# Sequence variation in a minibinder against a bacterial hydroxylase domain

The target is an aspartyl/asparaginyl/proline hydroxylase domain-containing protein from Alphaproteobacteria.

Target sequence: MLLEAPVRELGPVDYLPLKQAVEAVKAEAWFADQIRQQSFEQHRQTQSLVMLFSTAWPDPVIEKRSGWDYFAEPANTLIDSIIANNYPPGGRIIRAMAARLTAGGRIARHRDVHPSFAAAHRIHVPLVTNPDCDFVIRGLSHNLKEGQAYEVSNLDYHAVTNLGSDRTHFIFDYTLQ

Starting binder sequence: MEVTVLAKYFSFESNQMLVLVKIKDDDGNEEEVAVPPEYNDDEDDDVKAKFVGDKLIVTTNGKEYVFDKDEYNGEV

A model of the two together, with the target as the first chain:
């Protein structure tokens, strides 16, 4: 959803069980879940292990994908802790994924325009990151820290560059609608 | 202004099809920008892009999508 600030800090979280589960996933599994990511990856090295994905709105149909089998238990524990500390109970998780941006990779500047993004809190937890990651939201640079949770204003223009080693974020969307 | 289509891809993060273009301005500066032509668009069509004045026109799946300067420049 749109936030008053570009990034809202939610504080430190117990992320190590999830990091270990995601890091144990074999490389070929990251390619199996890359539906619709075409062969232009020479300039972009983006990969997703999707745990939960919505196919409809306003009545979401939530599908379990390959990430569920790899890391759902530690991911759901982390999600539950973040929600309990920061949000009203009784909502739904409509998307959850591990997103990798490899060394030199770039997520181009864009806004998230699907109607479900206006109704959902988008939370990032960096599992692996480095000081040369630049997360730009509303023209403001942020280096999001490993093991911290952040809500991001993804309805604003945002872009990510990684000039360091491989970066992995856990991302989920929580809606109270 | 010059534009080249680099790709069309589904973004799991943004839950939409994106068209990645490279824009070259008259000063020779280049930027890559993803624009969202349609939420449910098909991946297997021909994708074209051109400028008409300062408007970016992307043609995909037999439809034209028009992006104003604020949309494709991504100024915040």
């Amino acid at each position: 959803m749109l936030l008053e600030a570009p990034v809202r800090e939610l504080g430190p979280v117990d992320y190590l069980p999830l990091k270990q589960a995601v890091e144990a996933v074999k490389a070929e599994a990251w390619f199996a879940d890359q539906i619709r990511q075409q062969s232009f990856e020479q300039h972009r090295q983006t990969q997703s292990l999707v745990m939960l994905f919505s196919t409809a709105w306003p009545d979401p149909v939530i599908e379990k994908r390959s990430g569920w089998d790899y890391f759902a238990e530690p991911a759901n524990t982390l999600i539950d802790s973040i929600i309990a500390n920061n949000y009203p109970p009784g909502g739904r998780i409509i998307r959850a994924m591990a997103a990798r941006l490899t060394a030199g990779g770039r997520i181009a500047r864009h806004r998230d325009v699907h109607p479900s993004f206006a109704a959902a809190h988008r939370i990032h937890v960096p599992l692996v990151t480095n000081p040369d990651c630049d997360f730009v939201i509303r023209g403001l640079s942020h280096n999001l820290k490993e093991g911290q949770a952040y809500e991001v204003s993804n309805l604003d223009y945002h872009a990510v560059t990684n000039l360091g080693s491989d970066r992995t974020h856990f991302i989920f969307d929580y809606t109270l609608q | 202004m010059e534009v080249t289509v680099l790709a069309k891809y589904f973004s799991f993060e943004s839950n939409q099809m994106l068209v990645l273009v490279k824009i070259k301005d008259d000063d020779g500066n280049e930027e890559e920008v993803a624009v969202p032509p349609e939420y449910n668009d098909d991946e297997d069509d021909d994708v074209k892009a051109k400028f008409v004045g300062d408007k970016l026109i992307v043609t995909t799946n037999g439809k034209e999508y028009v992006f104003d300067k604020d949309e494709y420049n991504g100024e915040v």

All structures and effects are computed rather than measured, with each outcome drawn from a comparison of predicted interfaces.

## 1. Thr4Lys/Asn73Glu/Gly74Phe

In the starting binder, the first baseline, Thr4 makes no stable contact, Asn73 grazes target Arg109, and Gly74 grazes target Arg109 and Tyr157. Introducing these mutations is predicted to leave binding intact, and the baseline stays. Lys4 and Phe74 find no partner and Glu73 remains marginal, which probably explains the indifference.

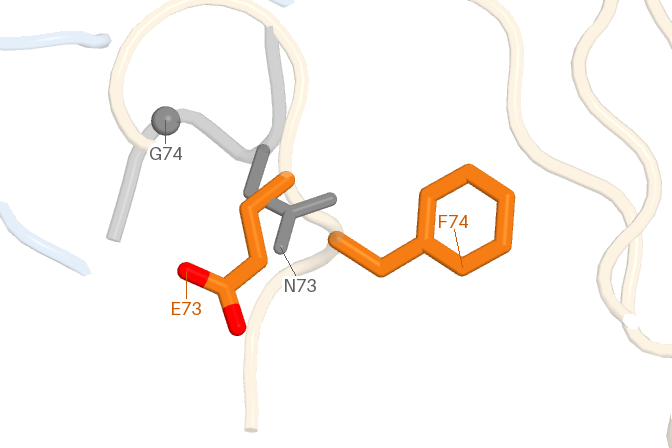
Gly74Phe and Asn73Glu, old binder overlaid on the new pose, with old side chains gray and new ones orange; target residues, otherwise blue, are too distant to appear. These views use one predicted model apiece and draw its polar contacts as dashes; the text goes by what most predictions agree on, which may be fewer bonds.

## 2. Tyr9Leu/Glu13His

Binder Tyr9 rests on target Phe40, while loop residue Glu13 meets target Ile171 and forms a backbone hydrogen bond with Arg122. According to the model, the pair likely diminishes binding, and it is dropped. No reliable pose emerges, so the lost aromatic ring and the lost negative charge both remain possible causes.

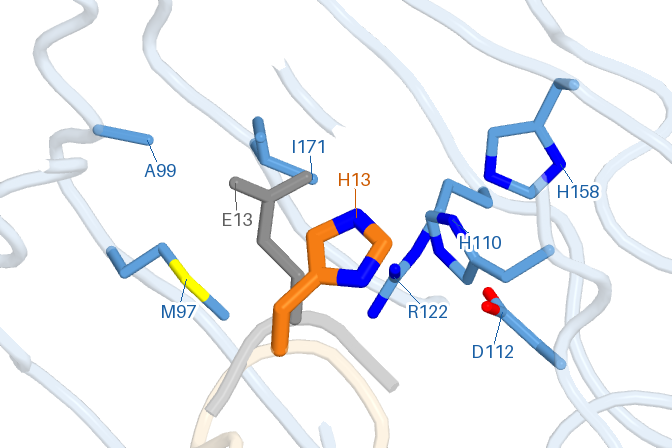
Glu13His among target residues including Met97, Arg122 and Ile171.

## 3. Glu31Gln/Asn73Leu

Binder Glu31, on the third strand, forms a salt bridge with target Arg109, which Asn73 only brushes. If both mutations are introduced, binding is expected to stay about the same, so the baseline stands. Gln31 and Leu73 hardly reach the arginine, suggesting that the bridge adds little in this design.

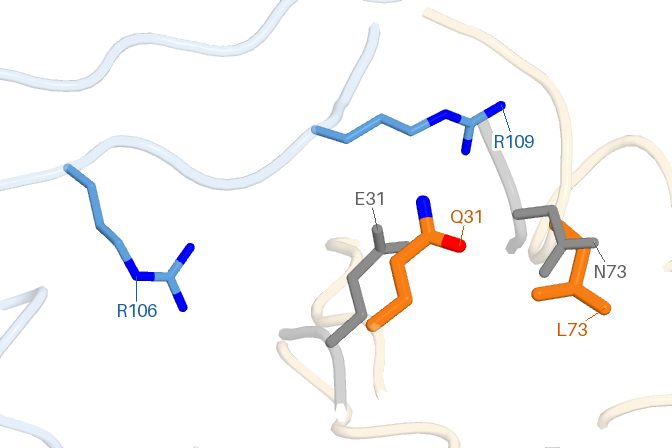
Glu31Gln and Asn73Leu with target Arg106 and Arg109.

## 4. Ala7Tyr/Asn15Asp

Ala7, on the binder's first strand, contacts target Phe40; Asn15, on the second, lies against target Phe53 and Arg95. Should the binder carry both mutations, its predicted affinity rises sharply, making this the new baseline.

Tyr7 lies along target Ser39, Glu41 and Gln42, hydrogen-bonding to the last. Asp15 keeps the asparagine's contacts, adds target Phe117 and forms a salt bridge with Arg95. Placing a similarly sized but negative side chain beside the arginine plausibly helps, although neither mutation is tested alone.

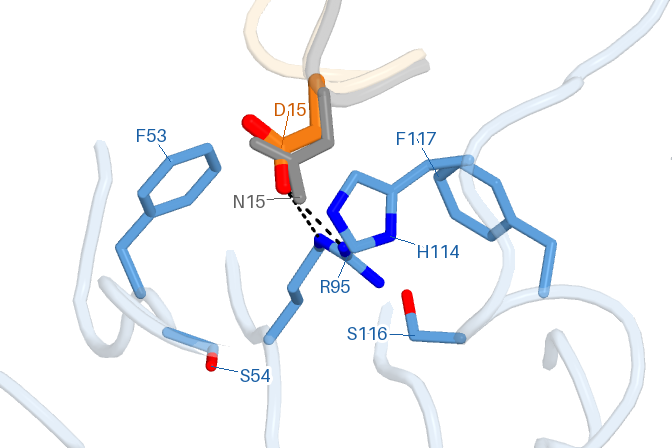
Asn15Asp with target residues including Phe53, Arg95 and Phe117.

## 5. Phe10Thr/Phe12Tyr

Binder Phe10 touches target Phe53 and makes a backbone hydrogen bond to Gln38; Phe12 nestles among target Asp33, Ser48, Val50, Phe53 and Met97. One would expect this variant to bind more weakly than the baseline, which is retained. The binder moves, bringing Thr10 to target Arg36 and Tyr12 to target Gln34 and Thr46. The largely nonpolar site around Phe12 may accommodate a hydroxyl poorly, though losing the Phe10 ring could also matter.

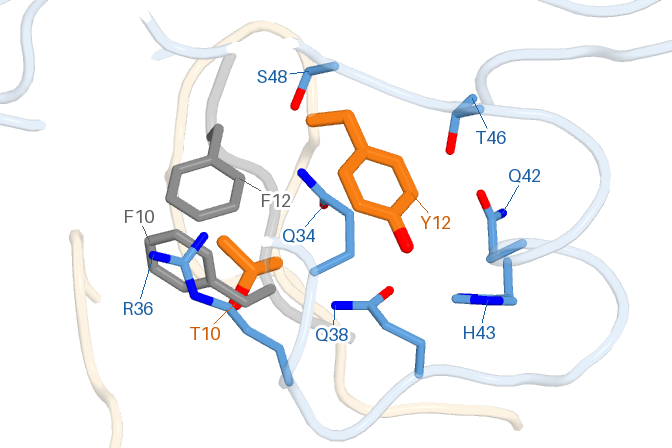
Phe12Tyr and Phe10Thr near target Gln34, Arg36 and Thr46.

## 6. Thr60Val/Asn73Ile

Binder Thr60, on the fifth strand, has no lasting contact, and Asn73 skims target Arg109. Introducing the pair leaves predicted binding essentially unchanged, and it is not adopted. Val60 and Ile73 are just as peripheral, so their added hydrophobicity presumably goes unused.

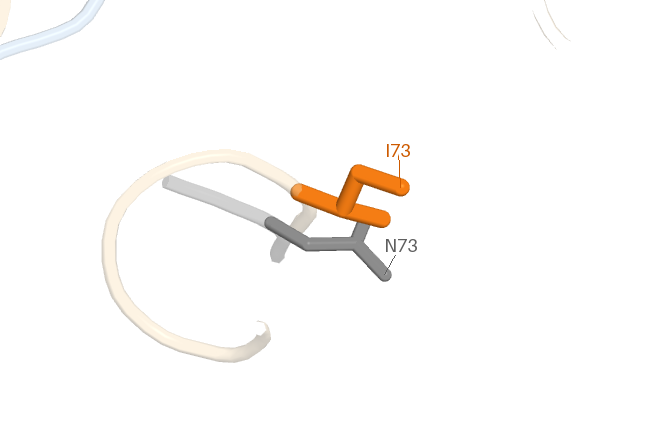
Asn73Ile, with no target residue near enough to draw.

## 7. Phe10Leu/Ser14Tyr

Binder Phe10 engages target Gln38 and Phe53, while loop residue Ser14 hydrogen-bonds to target His110 and Asp112. The model indicates that these mutations likely diminish binding greatly, so the baseline holds. In a displaced pose, Leu10 meets target Arg36, Tyr14 scarcely reaches target Arg95 and Phe117, and binder Phe12 leaves much of its site. Tyrosine may be too bulky to replace a small hydrogen-bonding serine, but Leu10 could share the blame.

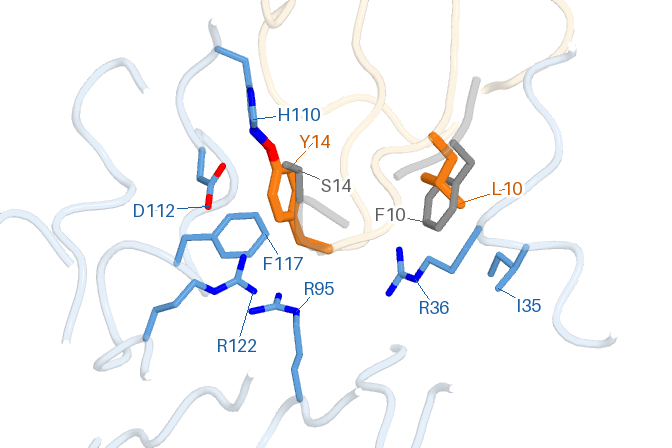
Ser14Tyr and Phe10Leu with target residues including Arg36, Arg95, His110 and Asp112.

## 8. Lys8Ala/Pro36Gly

Binder Lys8 lightly brushes target Gln37 and Ser39, and loop residue Pro36 rests on target Val113. If both are replaced, binding is predicted to improve, and the variant becomes the baseline.

Neither Ala8 nor Gly36 holds a contact, but the binder settles differently: Glu31 regains its salt bridge to target Arg109, Val33 leans on that arginine, and Tyr39 reaches target Val113. The benefit seems indirect, perhaps from a more flexible loop or from less positive charge facing an arginine-rich surface.

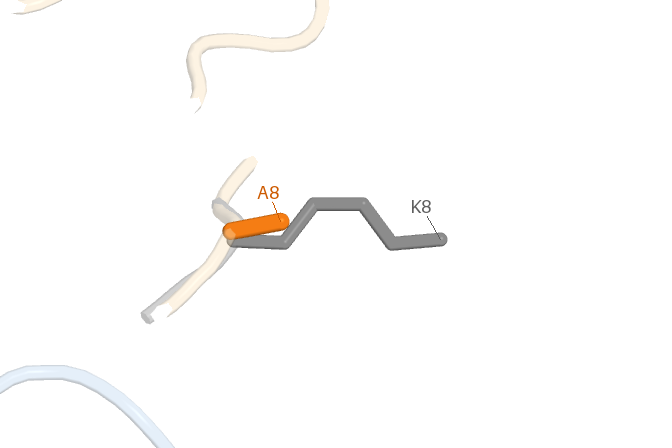
Lys8Ala, with no target residue within drawing distance.

## 9. Asp15Pro/Ala34Val

Binder Asp15 pairs with target Arg95 beside Phe53 and Phe117, and Ala34 bonds backbone to backbone with target Arg109. Should the binder carry these mutations, its computed affinity falls steeply, and they are discarded. The model cannot place the variant with confidence. Proline removes both a charge and a backbone hydrogen-bond donor, plausibly disrupting this strand, while valine might crowd the backbone pairing.

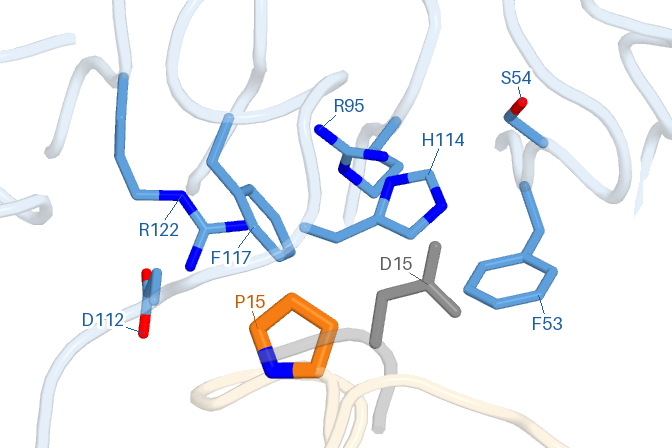
Asp15Pro near target Phe53, Arg95 and Phe117.

## 10. Gln16Lys/Val33Gln

Binder Gln16 hydrogen-bonds to the backbone of target Arg111, and Val33 lies against target Arg109. This variant would be expected to bind far more weakly than the baseline, which remains. No dependable pose is found; a lysine near target arginines may be repelled, and glutamine may support the third strand less well than valine.

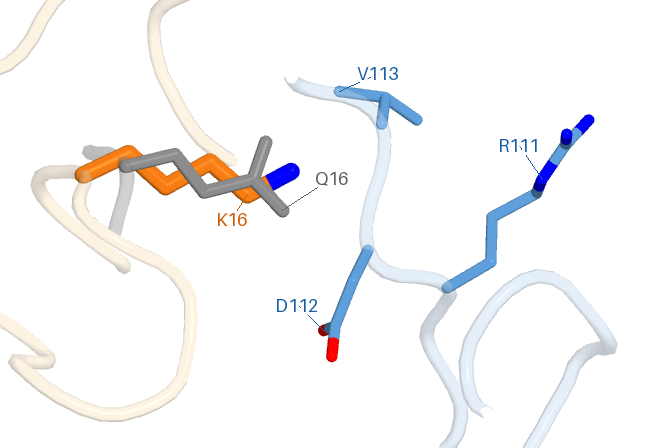
Gln16Lys with target Arg111, Asp112 and Val113.

## 11. Glu32Pro/Asp45Thr/Glu75Asp

Binder loop residue Asp45 forms a salt bridge with target Arg111 and a hydrogen bond with Tyr157. Glu32 only grazes target Ala108 and Arg109, as Glu75 does target Glu41. Introducing all three mutations is predicted to lower binding severely, and none is kept. With no trustworthy pose, the cause is uncertain, but a proline within a strand and the loss of the Asp45 charge are reasonable suspects.

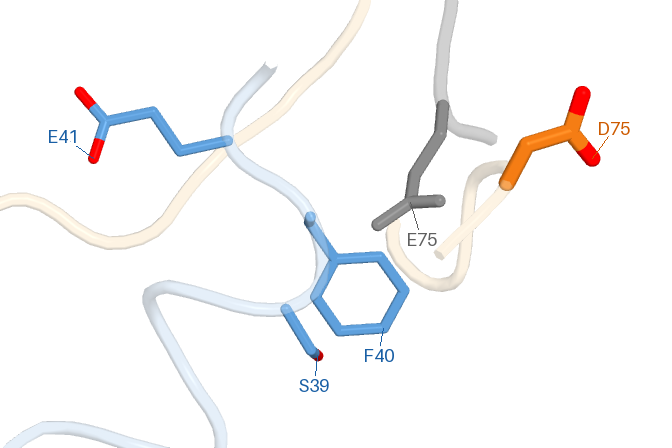
Glu75Asp, overlaid on the earlier design's pose, with target Ser39, Phe40 and Glu41.

## 12. Tyr7Ala/Asn73Ile/Gly74Gln

In the current baseline, Tyr7 only skims target Phe40, Glu41 and Gln42, Asn73 brushes target Phe40, and Gly74 has no partner. By the model's account, this combination likely enhances binding, and it becomes the baseline.

Binder Ala7, Ile73 and Leu6 now gather around target Phe40, while Tyr9 and the Phe10 backbone engage target His43; Gln74 stays free. Better burial of the Phe40 ring is a plausible reason. Asn73Ile brings no gain in variant 6, so any contribution probably depends on context. The return to alanine also shows that Tyr7 is dispensable here.

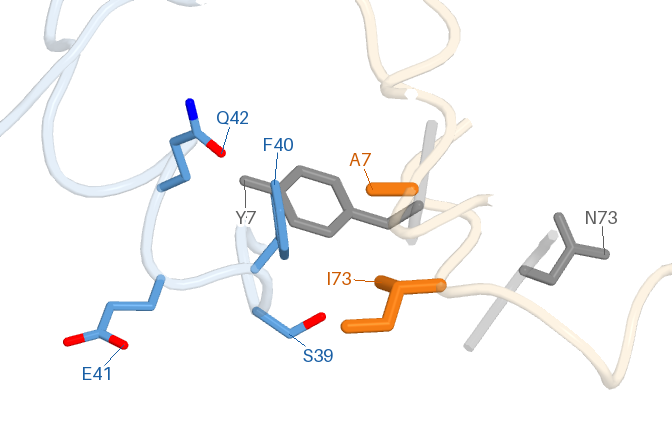
Tyr7Ala and Asn73Ile with target Ser39, Phe40, Glu41 and Gln42.

## 13. Phe12Ile/Val33Ile/Gly36Ser

Binder Phe12 sits among target Asp33, Ser48, Val50 and Phe53, Val33 contacts target Arg109, and Gly36 is unengaged. If these mutations are introduced, modelled binding weakens drastically, leaving the baseline in place. No convincing pose results. Branched isoleucine may fail to fill the space of the flat Phe12 ring, though the other mutations cannot be excluded.

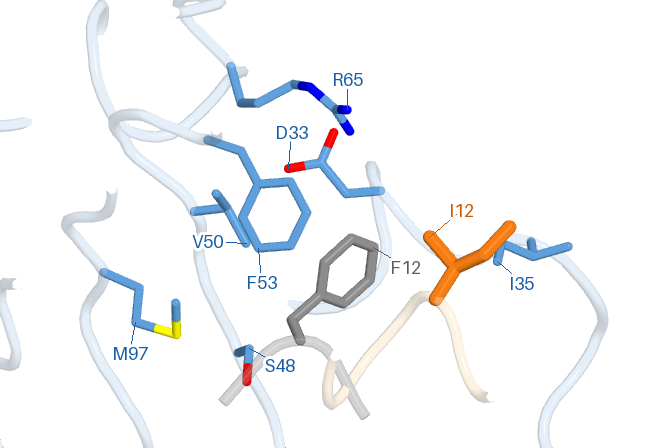
Phe12Ile, overlaid on the earlier design's pose, near target Asp33, Ser48, Val50 and Phe53.

## 14. Asp15Val/Glu32Ile/Glu75Tyr

Binder Asp15 and Glu32 form salt bridges with target Arg95 and Arg106, respectively; Glu75 hydrogen-bonds to target His43 and the backbone of Ser39 and Phe40. Should the binder lose all three acids, its predicted affinity drops heavily, so the baseline is unchanged. In an altered pose, Val15 keeps the packing without the bridge, Ile32 disengages, and Tyr75 moves to target Gln42 and Ala108. Nonpolar contact apparently cannot replace this set of polar interactions.

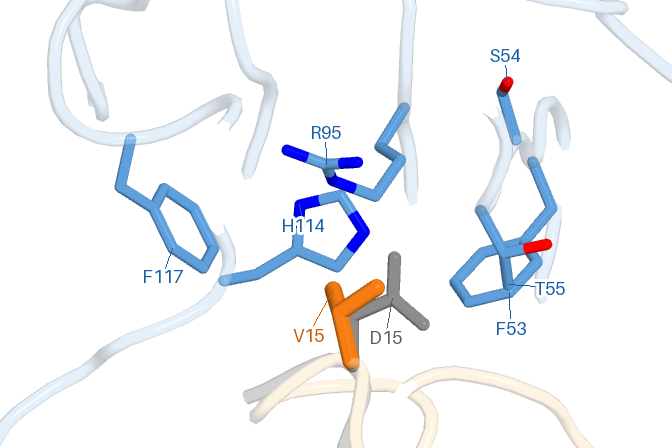
Asp15Val near target Phe53, Arg95, His114 and Phe117.

## 15. Glu32Asp/Asp46Pro

Binder Glu32 pairs with target Arg106, while loop residue Asp46 bridges to target Arg109 and hydrogen-bonds to Tyr157. One would expect much weaker binding than the baseline's, and the variant is set aside. The pose changes, with Asp32 hardly reaching its arginine and Pro46 detached. The shorter acid may lack the necessary reach, while proline removes a charge and could distort the loop.

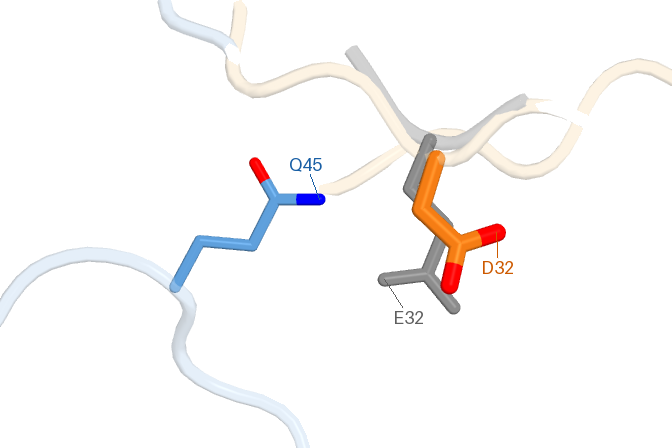
Glu32Asp, old binder overlaid on the new pose, with target Gln45.

## 16. Phe10Met/Glu32Leu/Asp46Arg

Binder Phe10 makes a backbone hydrogen bond to target His43, and Glu32 and Asp46 pair with target Arg106 and Arg109. Introducing these mutations is predicted to lower binding greatly, and they are rejected. The binder's placement is uncertain, but removing one negative charge and reversing another probably works against this basic surface.

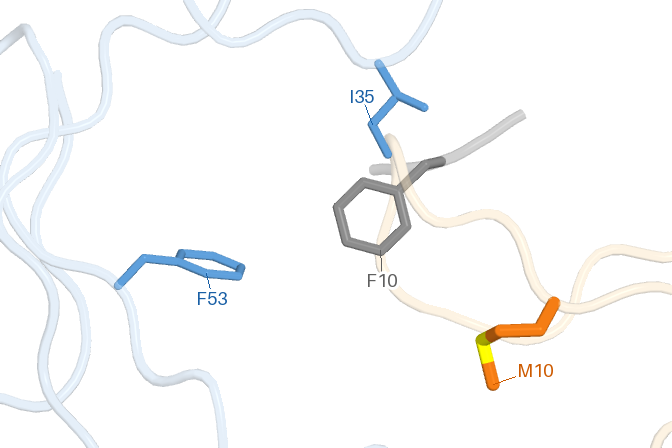
Phe10Met, overlaid on the earlier design's pose, with target Ile35 and Phe53.

## The resulting design and the target's preferences

The best design is variant 12, predicted to bind far better than the start through a confidently modelled interface. It carries Lys8Ala/Asn15Asp/Pro36Gly/Asn73Ile/Gly74Gln, with position 7 restored to alanine.

Final sequence: MEVTVLAAYFSFESDQMLVLVKIKDDDGNEEEVAVGPEYNDDEDDDVKAKFVGDKLIVTTNGKEYVFDKDEYIQEV

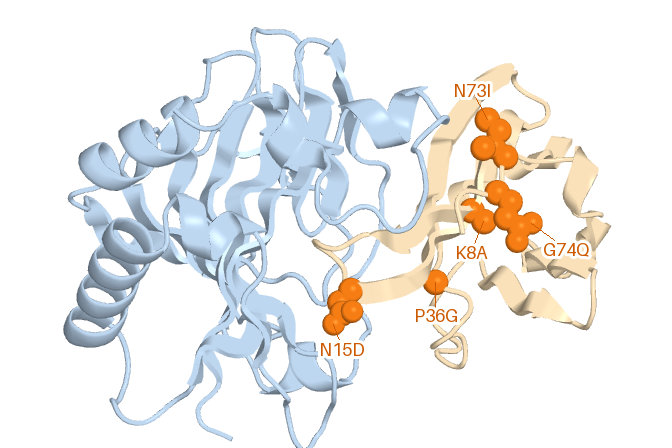
The final complex, target pale blue and binder pale orange, with side chains that differ from the start as orange spheres.

Because mutations always come in groups, individual preferences are inferences. The predictions favor acidic binder residues facing the target's arginines: Asp15 at Arg95, Glu32 at Arg106, Asp46 at Arg109, and Asp42 and Asp45 at Arg111. Binder Glu31 seems less important, at least in the starting design.

They also favor binder Phe12 against target Val50 and Phe53, and aliphatic side chains at binder positions 6, 7, 20 and 73 around target Phe40. The binder's aromatic Tyr9 and Phe10, compact Val33, and hydrogen-bonding Ser14, Gln16, Ala34 and Glu75 appear worth preserving, as do small residues at 8 and 36. Designs fare better in the predictions when they avoid proline at binder positions 15, 32 and 46, positive charge at 16 and 46, bulk at 14, and replacement of Phe10 or Phe12.